# Editing an antibody Fv against a bacterial addiction module antitoxin

Target antitoxin: MAIYYSAAFKRQVKRLVQRYPKIRDDIQPTIHALESGKTPGNRIQGTGCVLYKVRIKNTSAARGKSGGYRIIYYLQTANDVLLVTIYSKSEQSDITTSELLSIIKEE

Starting Fv: VH: QVQLVQSGAEVKKPGASVKVSCKASGYIDLHHSIHWVRQAPGQGLEWIGKIVLYYGVTHFNQKFEDRATLTVDRSTSTVYMELSSLRSEDTAVYYCAKDENFNLLYWGQGTTVTVSS VL: DIQMTQSPSSLSASVGDRVTITCRTSGNDDDFIAWYQQKPGKAPKLLIYNANFLADAVPSRFSGSGSGTDYTLTISSLQPEDFATYYCQHYDFKLYTFGGGTKVEIK

Backbone model:
């Protein structure tokens, strides 16, 4: 599958890496699974788009099971994936459908 | 810790192919990639491409996409880079490197490939 | 693909000098820039990642700065072991591009 990265996703990784320097290692297995054609995580219902949410451990955080990352991705076609955004649960609650659709529209 | 050992030097004629191996040992995260970087005599570093150890997914510098092939044997943790239709300008030292946090942290010793008539 | 323009291509300096090397990208909003040191006959060594983070065991006289399209490697007081060639590199989740290199020579 071809992977595209939204501007919002790139901005969030750049922000998060300052506090969580291993974030790219943490997300790497998910990116590679998507490239291979896997669809990890759970479908987000009620959006009108094929959106998934993936939970990812944050290995930079002190030994905490809470505060992992969430990646939201959009299956645009059978062969195209857009990484919509990433966030840390320790920093914020879940992102809204409105925010997700706004990011997708800008792409 | 992580060690990358490459196959020995090669001498080839123009139009031939070369296949270089890179064996990884130590603790290997299969979600990491093995990259290939070359350096012609007196020149800078040039990224060729990478292969993900677990999935075998590849990415290439556009310059090499039609001539370079990367494969992995996960049972031996060995990656192979094949470059076809060799020209004299392909004479270089070829390095394999393993990423960590998307940085090229571990490097092989290099393999000299000489292309001459 | 991102293009990298590194300057100068070479410089001469004395031990104790402050050395500054610049790298310009054709377009980069994610700030994933690394700097590598290479000595003759050796593989490159990572110095700086994410534009300004010092890699493990790298002396503090090395620093990185910059954002957007302009990045700088600084050696605050050049040491005899610092005479080498330096490369900037842009990287993202799939593609990598090196700059042309800067050879730092003894004056």
């Amino acid at each position: 599958m071809a992977i595209y990265y939204s501007a919002a996703f790139k901005r969030q990784v750049k922000r998060l890496v300052q506090r969580y320097p291993k974030i790219r290692d943490d997300i790497q297995p998910t990116i590679h699974a998507l490239e291979s054609g896997k669809t990890p995580g759970n479908r987000i219902q009620g959006t009108g788009c094929v959106l998934y949410k993936v939970r990812i451990k944050n290995t930079s955080a002190a030994r905490g099971k809470s505060g992992g990352y969430r990646i939201i991705y959009y299956l645009q076609t059978a062969n195209d994936v857009l990484l919509v955004t990433i966030y840390s649960k320790s920093e914020q609650s879940d992102i809204t459908t409105s925010e997700l659709l706004s990011i997708i529209k800008e792409e | 810790q992580v060690q990358l050992v490459q196959s020995g030097a090669e001498v080839k004629k123009p139009g031939a192919s070369v296949k270089v191996s890179c064996k990884a040992s130590g603790y290997i995260d299969l979600h990491h990639s093995i990259h290939w970087v070359r350096q012609a005599p007196g020149q800078g570093l040039e990224w060729i491409g990478k292969i993900v150890l677990y999935y075998g997914v590849t990415h290439f510098n556009q310059k090499f996409e039609d001539r370079a092939t990367l494969t992995v044997d996960r049972s031996t943790s060995t990656v192979y880079m094949e470059l076809s239709s060799l020209r004299s300008e392909d004479t270089a030292v070829y390095y394999c490197a393993k990423d960590e946090n998307f940085n090229l942290l571990y490097w092989g010793q290099g393999t000299t490939v000489t292309v001459s008539s | 693909d991102i293009q990298m323009t590194q300057s100068p291509s070479s410089l001469s300096a004395s031990v104790g000098d402050r050395v500054t090397i610049t790298c310009r990208t054709s377009g980069n909003d994610d700030d994933f820039i690394a700097w590598y040191q290479q000595k003759p006959g050796k593989a490159p060594k990572l110095l700086i990642y994410n534009a300004n983070f010092l890699a493990d065991a790298v002396p503090s006289r090395f620093s990185g700065s910059g954002s957007g399209t302009d990045y700088t490697l600084t050696i605050s007081s050049l040491q005899p072991e610092d005479f080498a060639t330096y490369y900037c590199q842009h990287y993202d989740f799939k593609l990598y591009t090196f700059g042309g290199g800067t050879k730092v020579e003894i004056k």

The site is mostly helical, running from target F9 to S36, with Y5 on a strand and K38 in a loop. The heavy chain covers the stretch around D25, Q28, H32 and E35. The light chain faces K10, K14 and a hydrophobic patch of Y5, F9, V13 and I31, and both chains reach R24.

Every structure and outcome here is computed, and none has been tested experimentally. Numbering is sequential along each chain. Each round edits the baseline, meaning the best design so far.

## Round 1: heavy-chain V57A

Computed binding goes down sharply with V57A. This CDR-H2 valine rests against target E35 and S36, and the alanine variant gives no reliable complex. The missing methyl groups may have supported that edge of the interface. Valine stays.

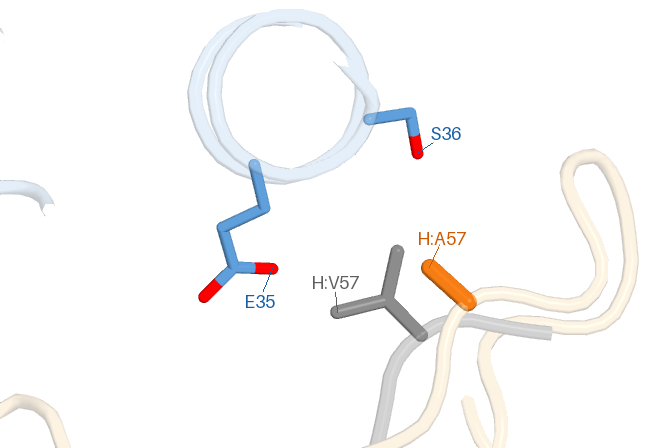
Heavy-chain V57A beside target E35 and S36, with the old side chain gray, the new one orange and target residues blue. In every panel, a dashed line is a polar contact in that particular model; the text goes by what most predictions agree on, which may be fewer bonds.

## Round 2: heavy-chain N101Y

N101Y is predicted to bind far more weakly and is dropped. The CDR-H3 asparagine hydrogen-bonds to the backbone of target P21 and D25 and lies against K22. Tyrosine yields no trustworthy pose, plausibly because a large ring cannot replace a compact amide so close to the target's main chain.

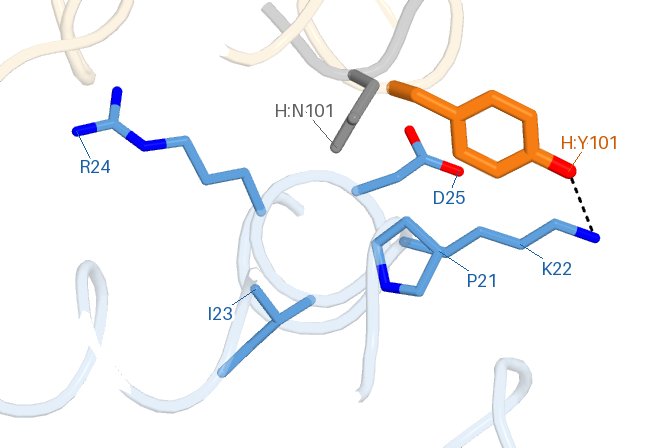
Heavy-chain N101Y with target P21 through D25.

## Round 3: heavy-chain D99T

D99T is expected to hurt badly and is discarded. This CDR-H3 aspartate only grazes target Q28, yet with threonine the complex cannot be placed with confidence. So faint a contact does not explain the loss, though aspartate might help shape the loop.

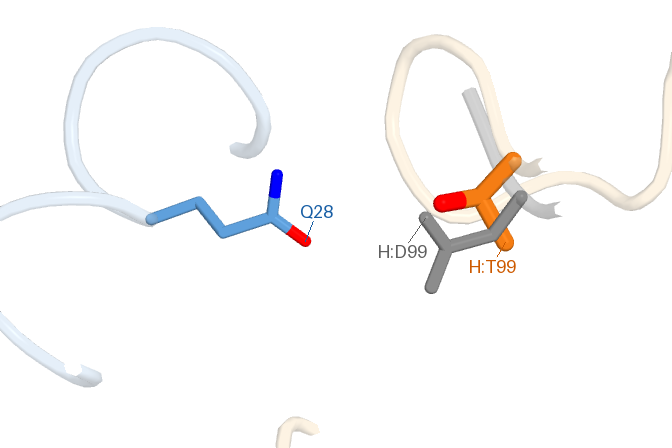
Heavy-chain D99T near target Q28.

## Round 4: light-chain F93H

Predicted affinity is much lower with F93H, so phenylalanine remains. Its ring extends from CDR-L3 to target Y5, F9, V13, R24, I27 and I31. Histidine gives no dependable pose, and is probably too polar for this largely hydrophobic pocket.

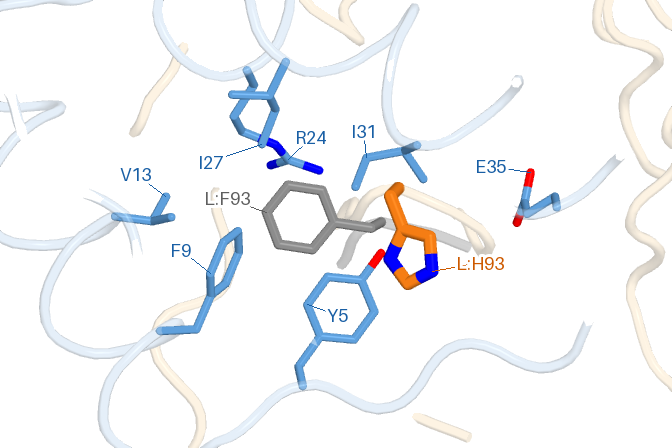
Light-chain F93H among target Y5, F9, V13, R24, I27, I31 and E35.

## Round 5: light-chain K94S

K94S outperforms the baseline in silico and is carried forward. The CDR-L3 lysine hydrogen-bonds to the backbone of target I3, whereas serine just brushes E35. Heavy-chain H31 also loses its backbone bond to target Q28. These contacts do not account for the gain, although a short side chain may be easier to accommodate here.

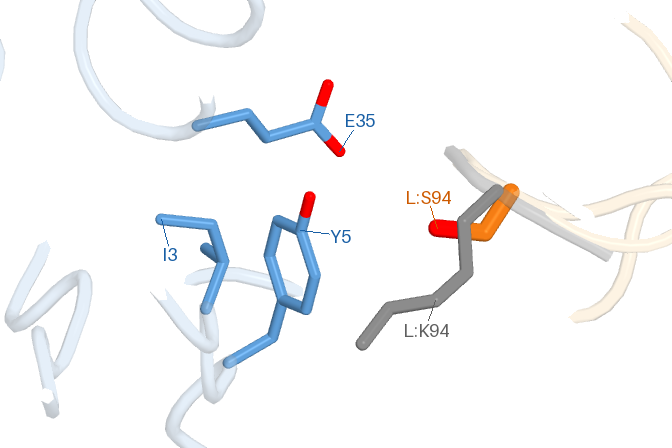
Light-chain K94S with target I3, Y5 and E35.

## Round 6: heavy-chain E100D

Computed binding is about level after E100D, and the edit is not kept. Both acids place a negative charge from CDR-H3 near target D25, so shortening the side chain presumably leaves the repulsion unresolved.

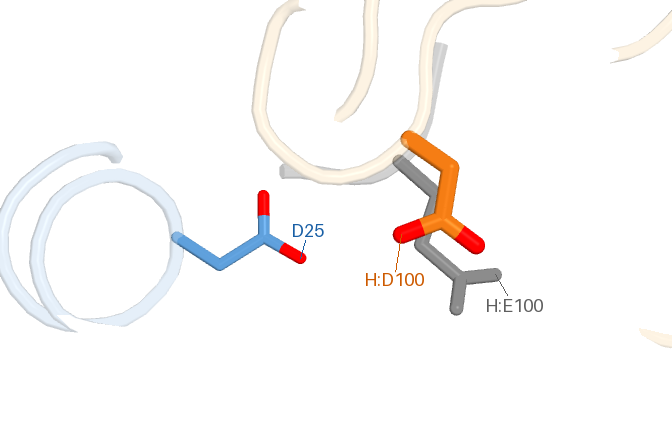
Heavy-chain E100D near target D25.

## Round 7: light-chain Y91R

Y91R is expected to hurt and is set aside. The CDR-L3 tyrosine lies against target R24, and arginine replaces that packing with a likely repulsion between positive charges. Light-chain F93 also trades contact with target I31 for R24.

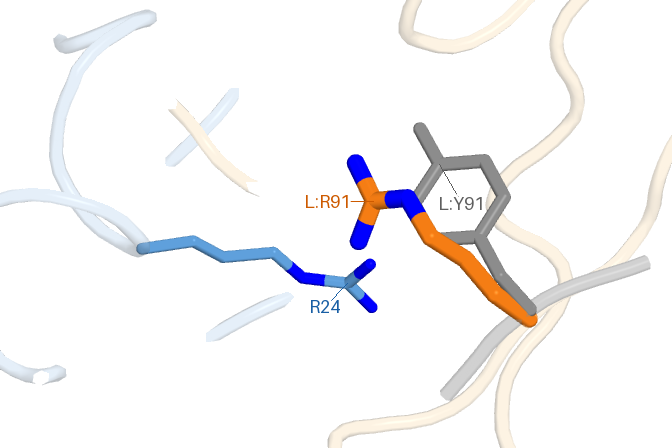
Light-chain Y91R beside target R24.

## Round 8: light-chain Y91F

Y91F leaves predicted affinity essentially unchanged, so the baseline stands. Phenylalanine keeps the ring against target R24, suggesting that the hydroxyl is dispensable. Light-chain D31 gains a salt bridge to target K14, with no evident net benefit.

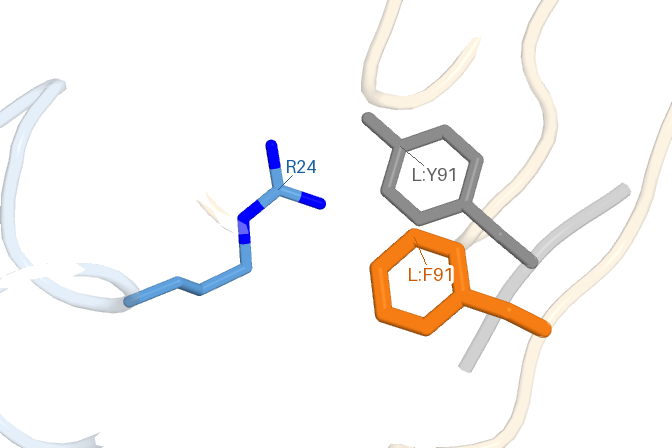
Light-chain Y91F beside target R24.

## Round 9: heavy-chain V52A

Computed binding goes up with V52A, which joins the baseline. Alanine in CDR-H2 still touches target H32, as valine did. Meanwhile heavy-chain H31 recovers its backbone bond to target Q28, heavy-chain N101 meets K22, and light-chain D31 gains a backbone bond to K14. Less bulk may let the Fv settle more comfortably on the helix.

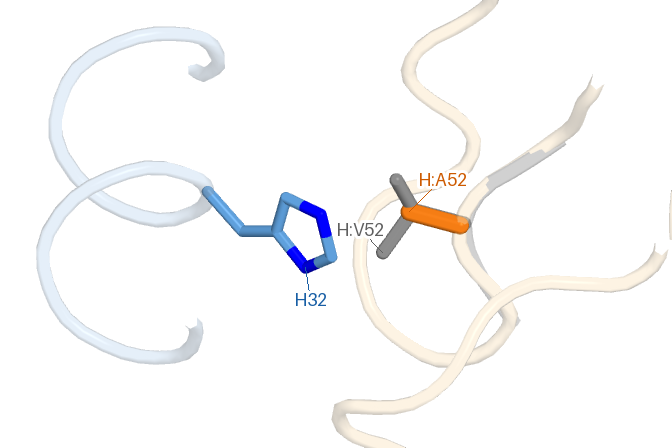
Heavy-chain V52A against target H32.

## Round 10: heavy-chain L104P

L104P is predicted to bind more tightly and is adopted. Neither residue at this CDR-H3 position makes lasting contact with the target, but the neighbors change. Heavy-chain D99 now hydrogen-bonds to target Q28, F102 reaches I31, and N103 bonds to R24.

In exchange, heavy-chain H31 and N101 lose their bonds to target Q28 and P21 respectively, and light-chain F32 leaves R24. Proline restricts the backbone, so it may hold the loop in a more suitable shape.

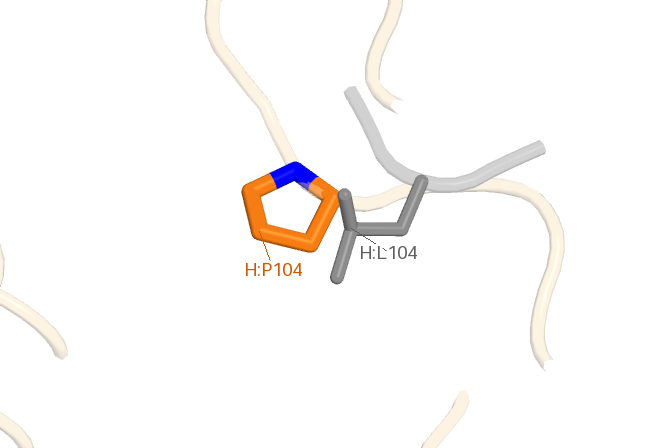
Heavy-chain L104P, with no target residue close enough to draw.

## Round 11: light-chain Y91Q

Y91Q performs about like the baseline in silico and is not retained. Tyrosine hydrogen-bonds to target R24 in this baseline, and glutamine does too. Light-chain F32 returns to R24, while heavy-chain F102 loses I31 and N103 loses its R24 bond. Position 91 seems to accept either a ring or a neutral amide.

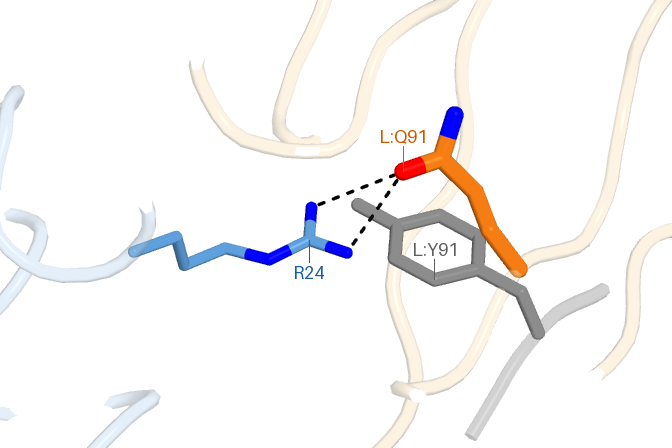
Light-chain Y91Q beside target R24.

## Round 12: light-chain N50Q

Predicted affinity is higher with N50Q, making it the new baseline. The CDR-L2 asparagine only skims target K14 and V17, while the longer glutamine packs against R24.

The light chain's CDR-L1 also rearranges: D30 takes over the salt bridge to target K10 from D31, which now pairs with K14. The backbone bonds from D29 and D31 to K14 disappear. Extra reach and better charge pairing could both contribute.

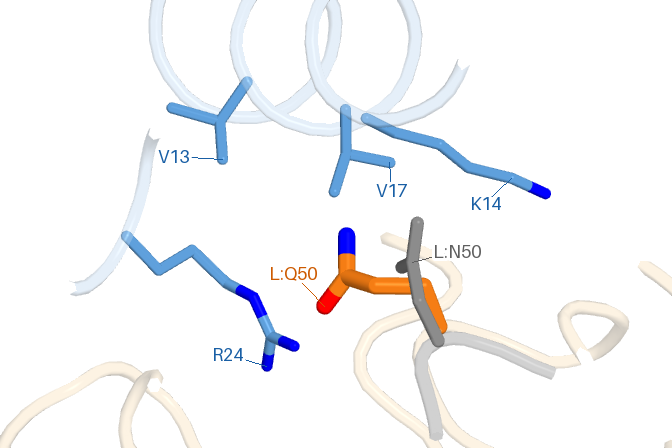
Light-chain N50Q with target V13, K14, V17 and R24.

## Round 13: heavy-chain Y55L

Y55L underperforms in silico, so tyrosine stays. From CDR-H2 it spans target H32, A33, S36 and K38, but leucine covers only H32 and A33. Light-chain Y49 also replaces Q50 against target R24. The long, flat ring appears better suited to covering the helix end.

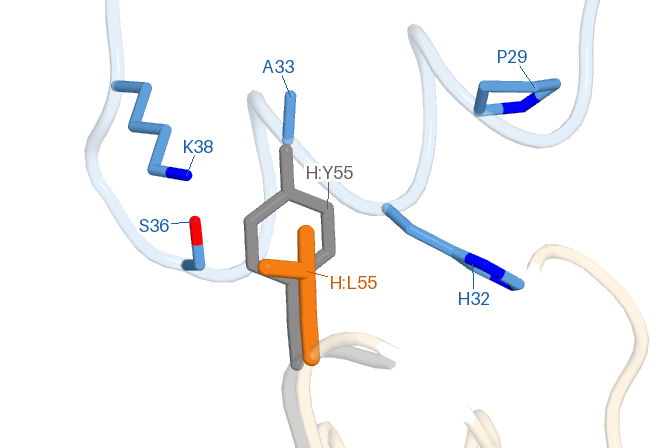
Heavy-chain Y55L with target P29, H32, A33, S36 and K38.

## Round 14: light-chain D30G

Computed binding barely moves with D30G, and the baseline is unchanged. Glycine gives up the packing and salt bridge between CDR-L1 and target K10 that aspartate supplied. Light-chain D29 moves against target A7 and K10, perhaps compensating, and Q50 shifts from R24 to V17. This salt bridge looks dispensable.

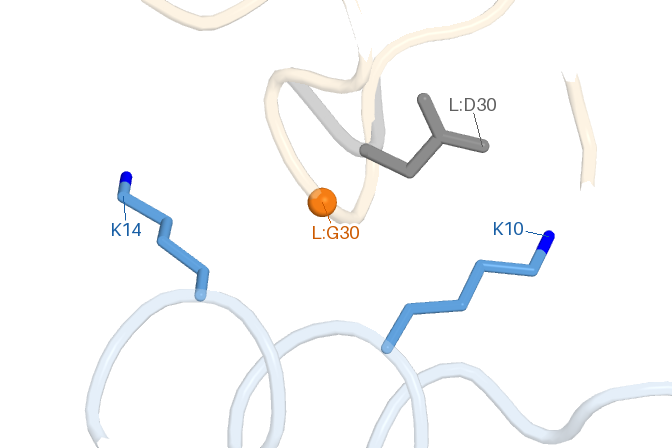
Light-chain D30G near target K10 and K14.

## Round 15: heavy-chain F102W

F102W is predicted to bind more weakly and is dropped. The CDR-H3 phenylalanine sits against target R24, Q28 and I31. Tryptophan keeps R24, reaches V13 and I27, and hydrogen-bonds to Q28, but leaves I31.

Heavy-chain D99 loses its bond to target Q28 and light-chain Y91 its bond to R24, although other residues form new ones. The larger ring may disturb more than it adds.

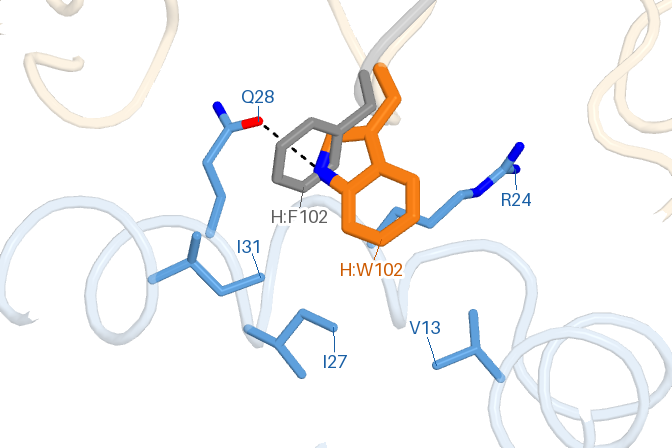
Heavy-chain F102W among target V13, R24, I27, Q28 and I31.

## Round 16: light-chain F93N

Computed binding goes down steeply with F93N, which is discarded. Asparagine abandons target Y5, F9, V13 and I31 and hydrogen-bonds to the I3 backbone instead. Heavy-chain F102 also loses I31, and N103 its bond to R24. As with histidine, a polar side chain seems a poor substitute for the hydrophobic ring.

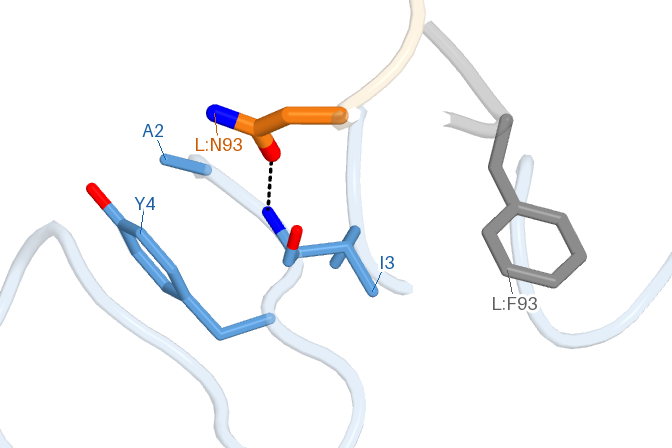
Light-chain F93N near target A2, I3 and Y4, with the old binder overlaid on the new pose.

## Round 17: heavy-chain N101Y

On the current baseline, N101Y again gives much lower predicted affinity and is not kept. Tyrosine lies against target K22 and D25 and retains a bond from its own backbone to D25. It loses asparagine's side-chain bond to the D25 backbone and its contacts with R24. Heavy-chain N103 and light-chain Y91 also release R24, supporting the idea that this spot needs a compact amide.

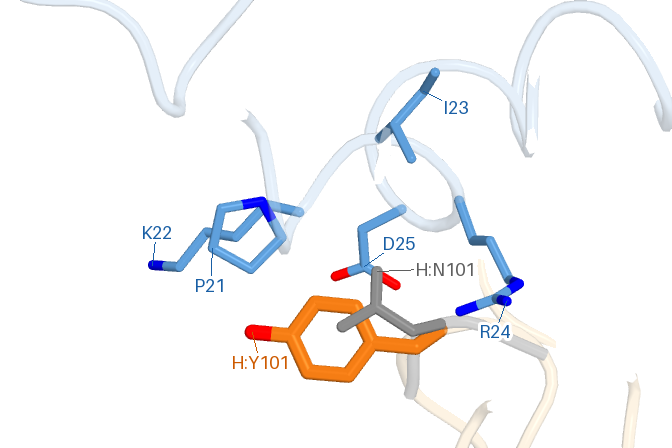
Heavy-chain N101Y with target P21, K22, I23, R24 and D25.

## Round 18: heavy-chain S33H

S33H is expected to hurt severely, so serine remains. Both residues hydrogen-bond from CDR-H1 to target H32, and histidine adds packing there. However, heavy-chain H59 loses its packing on target E35, D99 its bond to Q28, and F102 its contact with I31. The added bulk probably pushes these neighbors out of place.

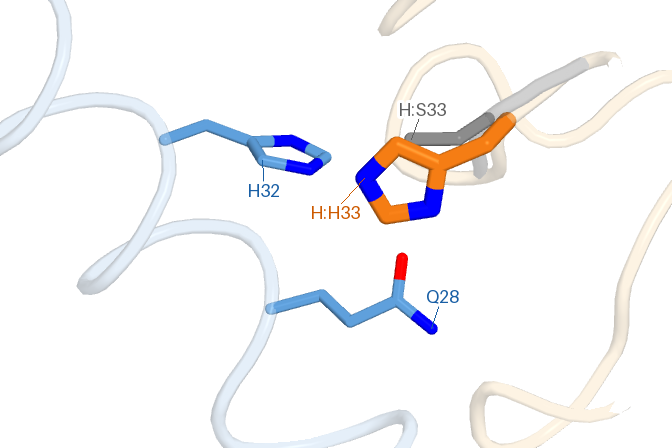
Heavy-chain S33H with target Q28 and H32.

## The resulting design

The best design comes from round 12 and carries heavy-chain V52A and L104P with light-chain K94S and N50Q. Its predicted binding is far better than the start's, and its interface is modelled with confidence. In that model, light-chain S94 hydrogen-bonds to target E35.

Final Fv: VH: QVQLVQSGAEVKKPGASVKVSCKASGYIDLHHSIHWVRQAPGQGLEWIGKIALYYGVTHFNQKFEDRATLTVDRSTSTVYMELSSLRSEDTAVYYCAKDENFNPLYWGQGTTVTVSS VL: DIQMTQSPSSLSASVGDRVTITCRTSGNDDDFIAWYQQKPGKAPKLLIYQANFLADAVPSRFSGSGSGTDYTLTISSLQPEDFATYYCQHYDFSLYTFGGGTKVEIK

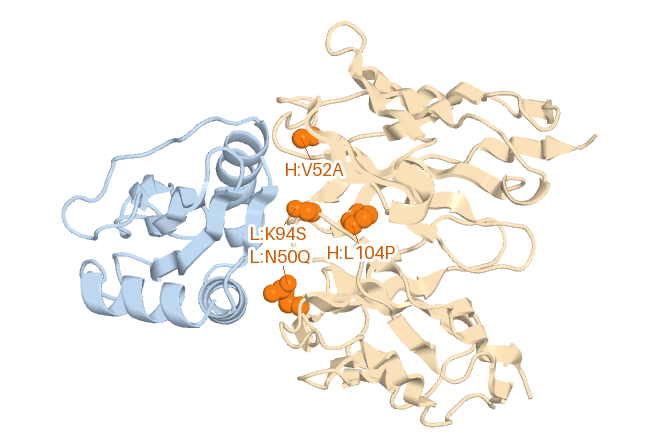
The whole final complex, with the target pale blue, the binder pale orange and side chains that differ from the start as orange spheres.

## What this target wants

The predictions favor a hydrophobic ring at light-chain 93 for the target's Y5, F9, V13 and I31 pocket, with phenylalanine at heavy-chain 102 alongside. They also favor heavy-chain asparagine 101 against the target's D25 backbone and aspartate 99 near Q28, with proline at 104 apparently shaping that loop.

Around target H32, small side chains do best at heavy-chain 33 and 52, while the helix end prefers the coverage of heavy-chain Y55 and V57. Target R24 suits neutral partners: glutamine at light-chain 50, and tyrosine, phenylalanine or glutamine at 91. Serine is preferred over lysine at light-chain 94.

The changes to avoid, by these predictions, are polar residues at light-chain 93, positive charge beside target R24, extra bulk at heavy-chain 33, 101 or 102, and trimming heavy-chain 55 or 57.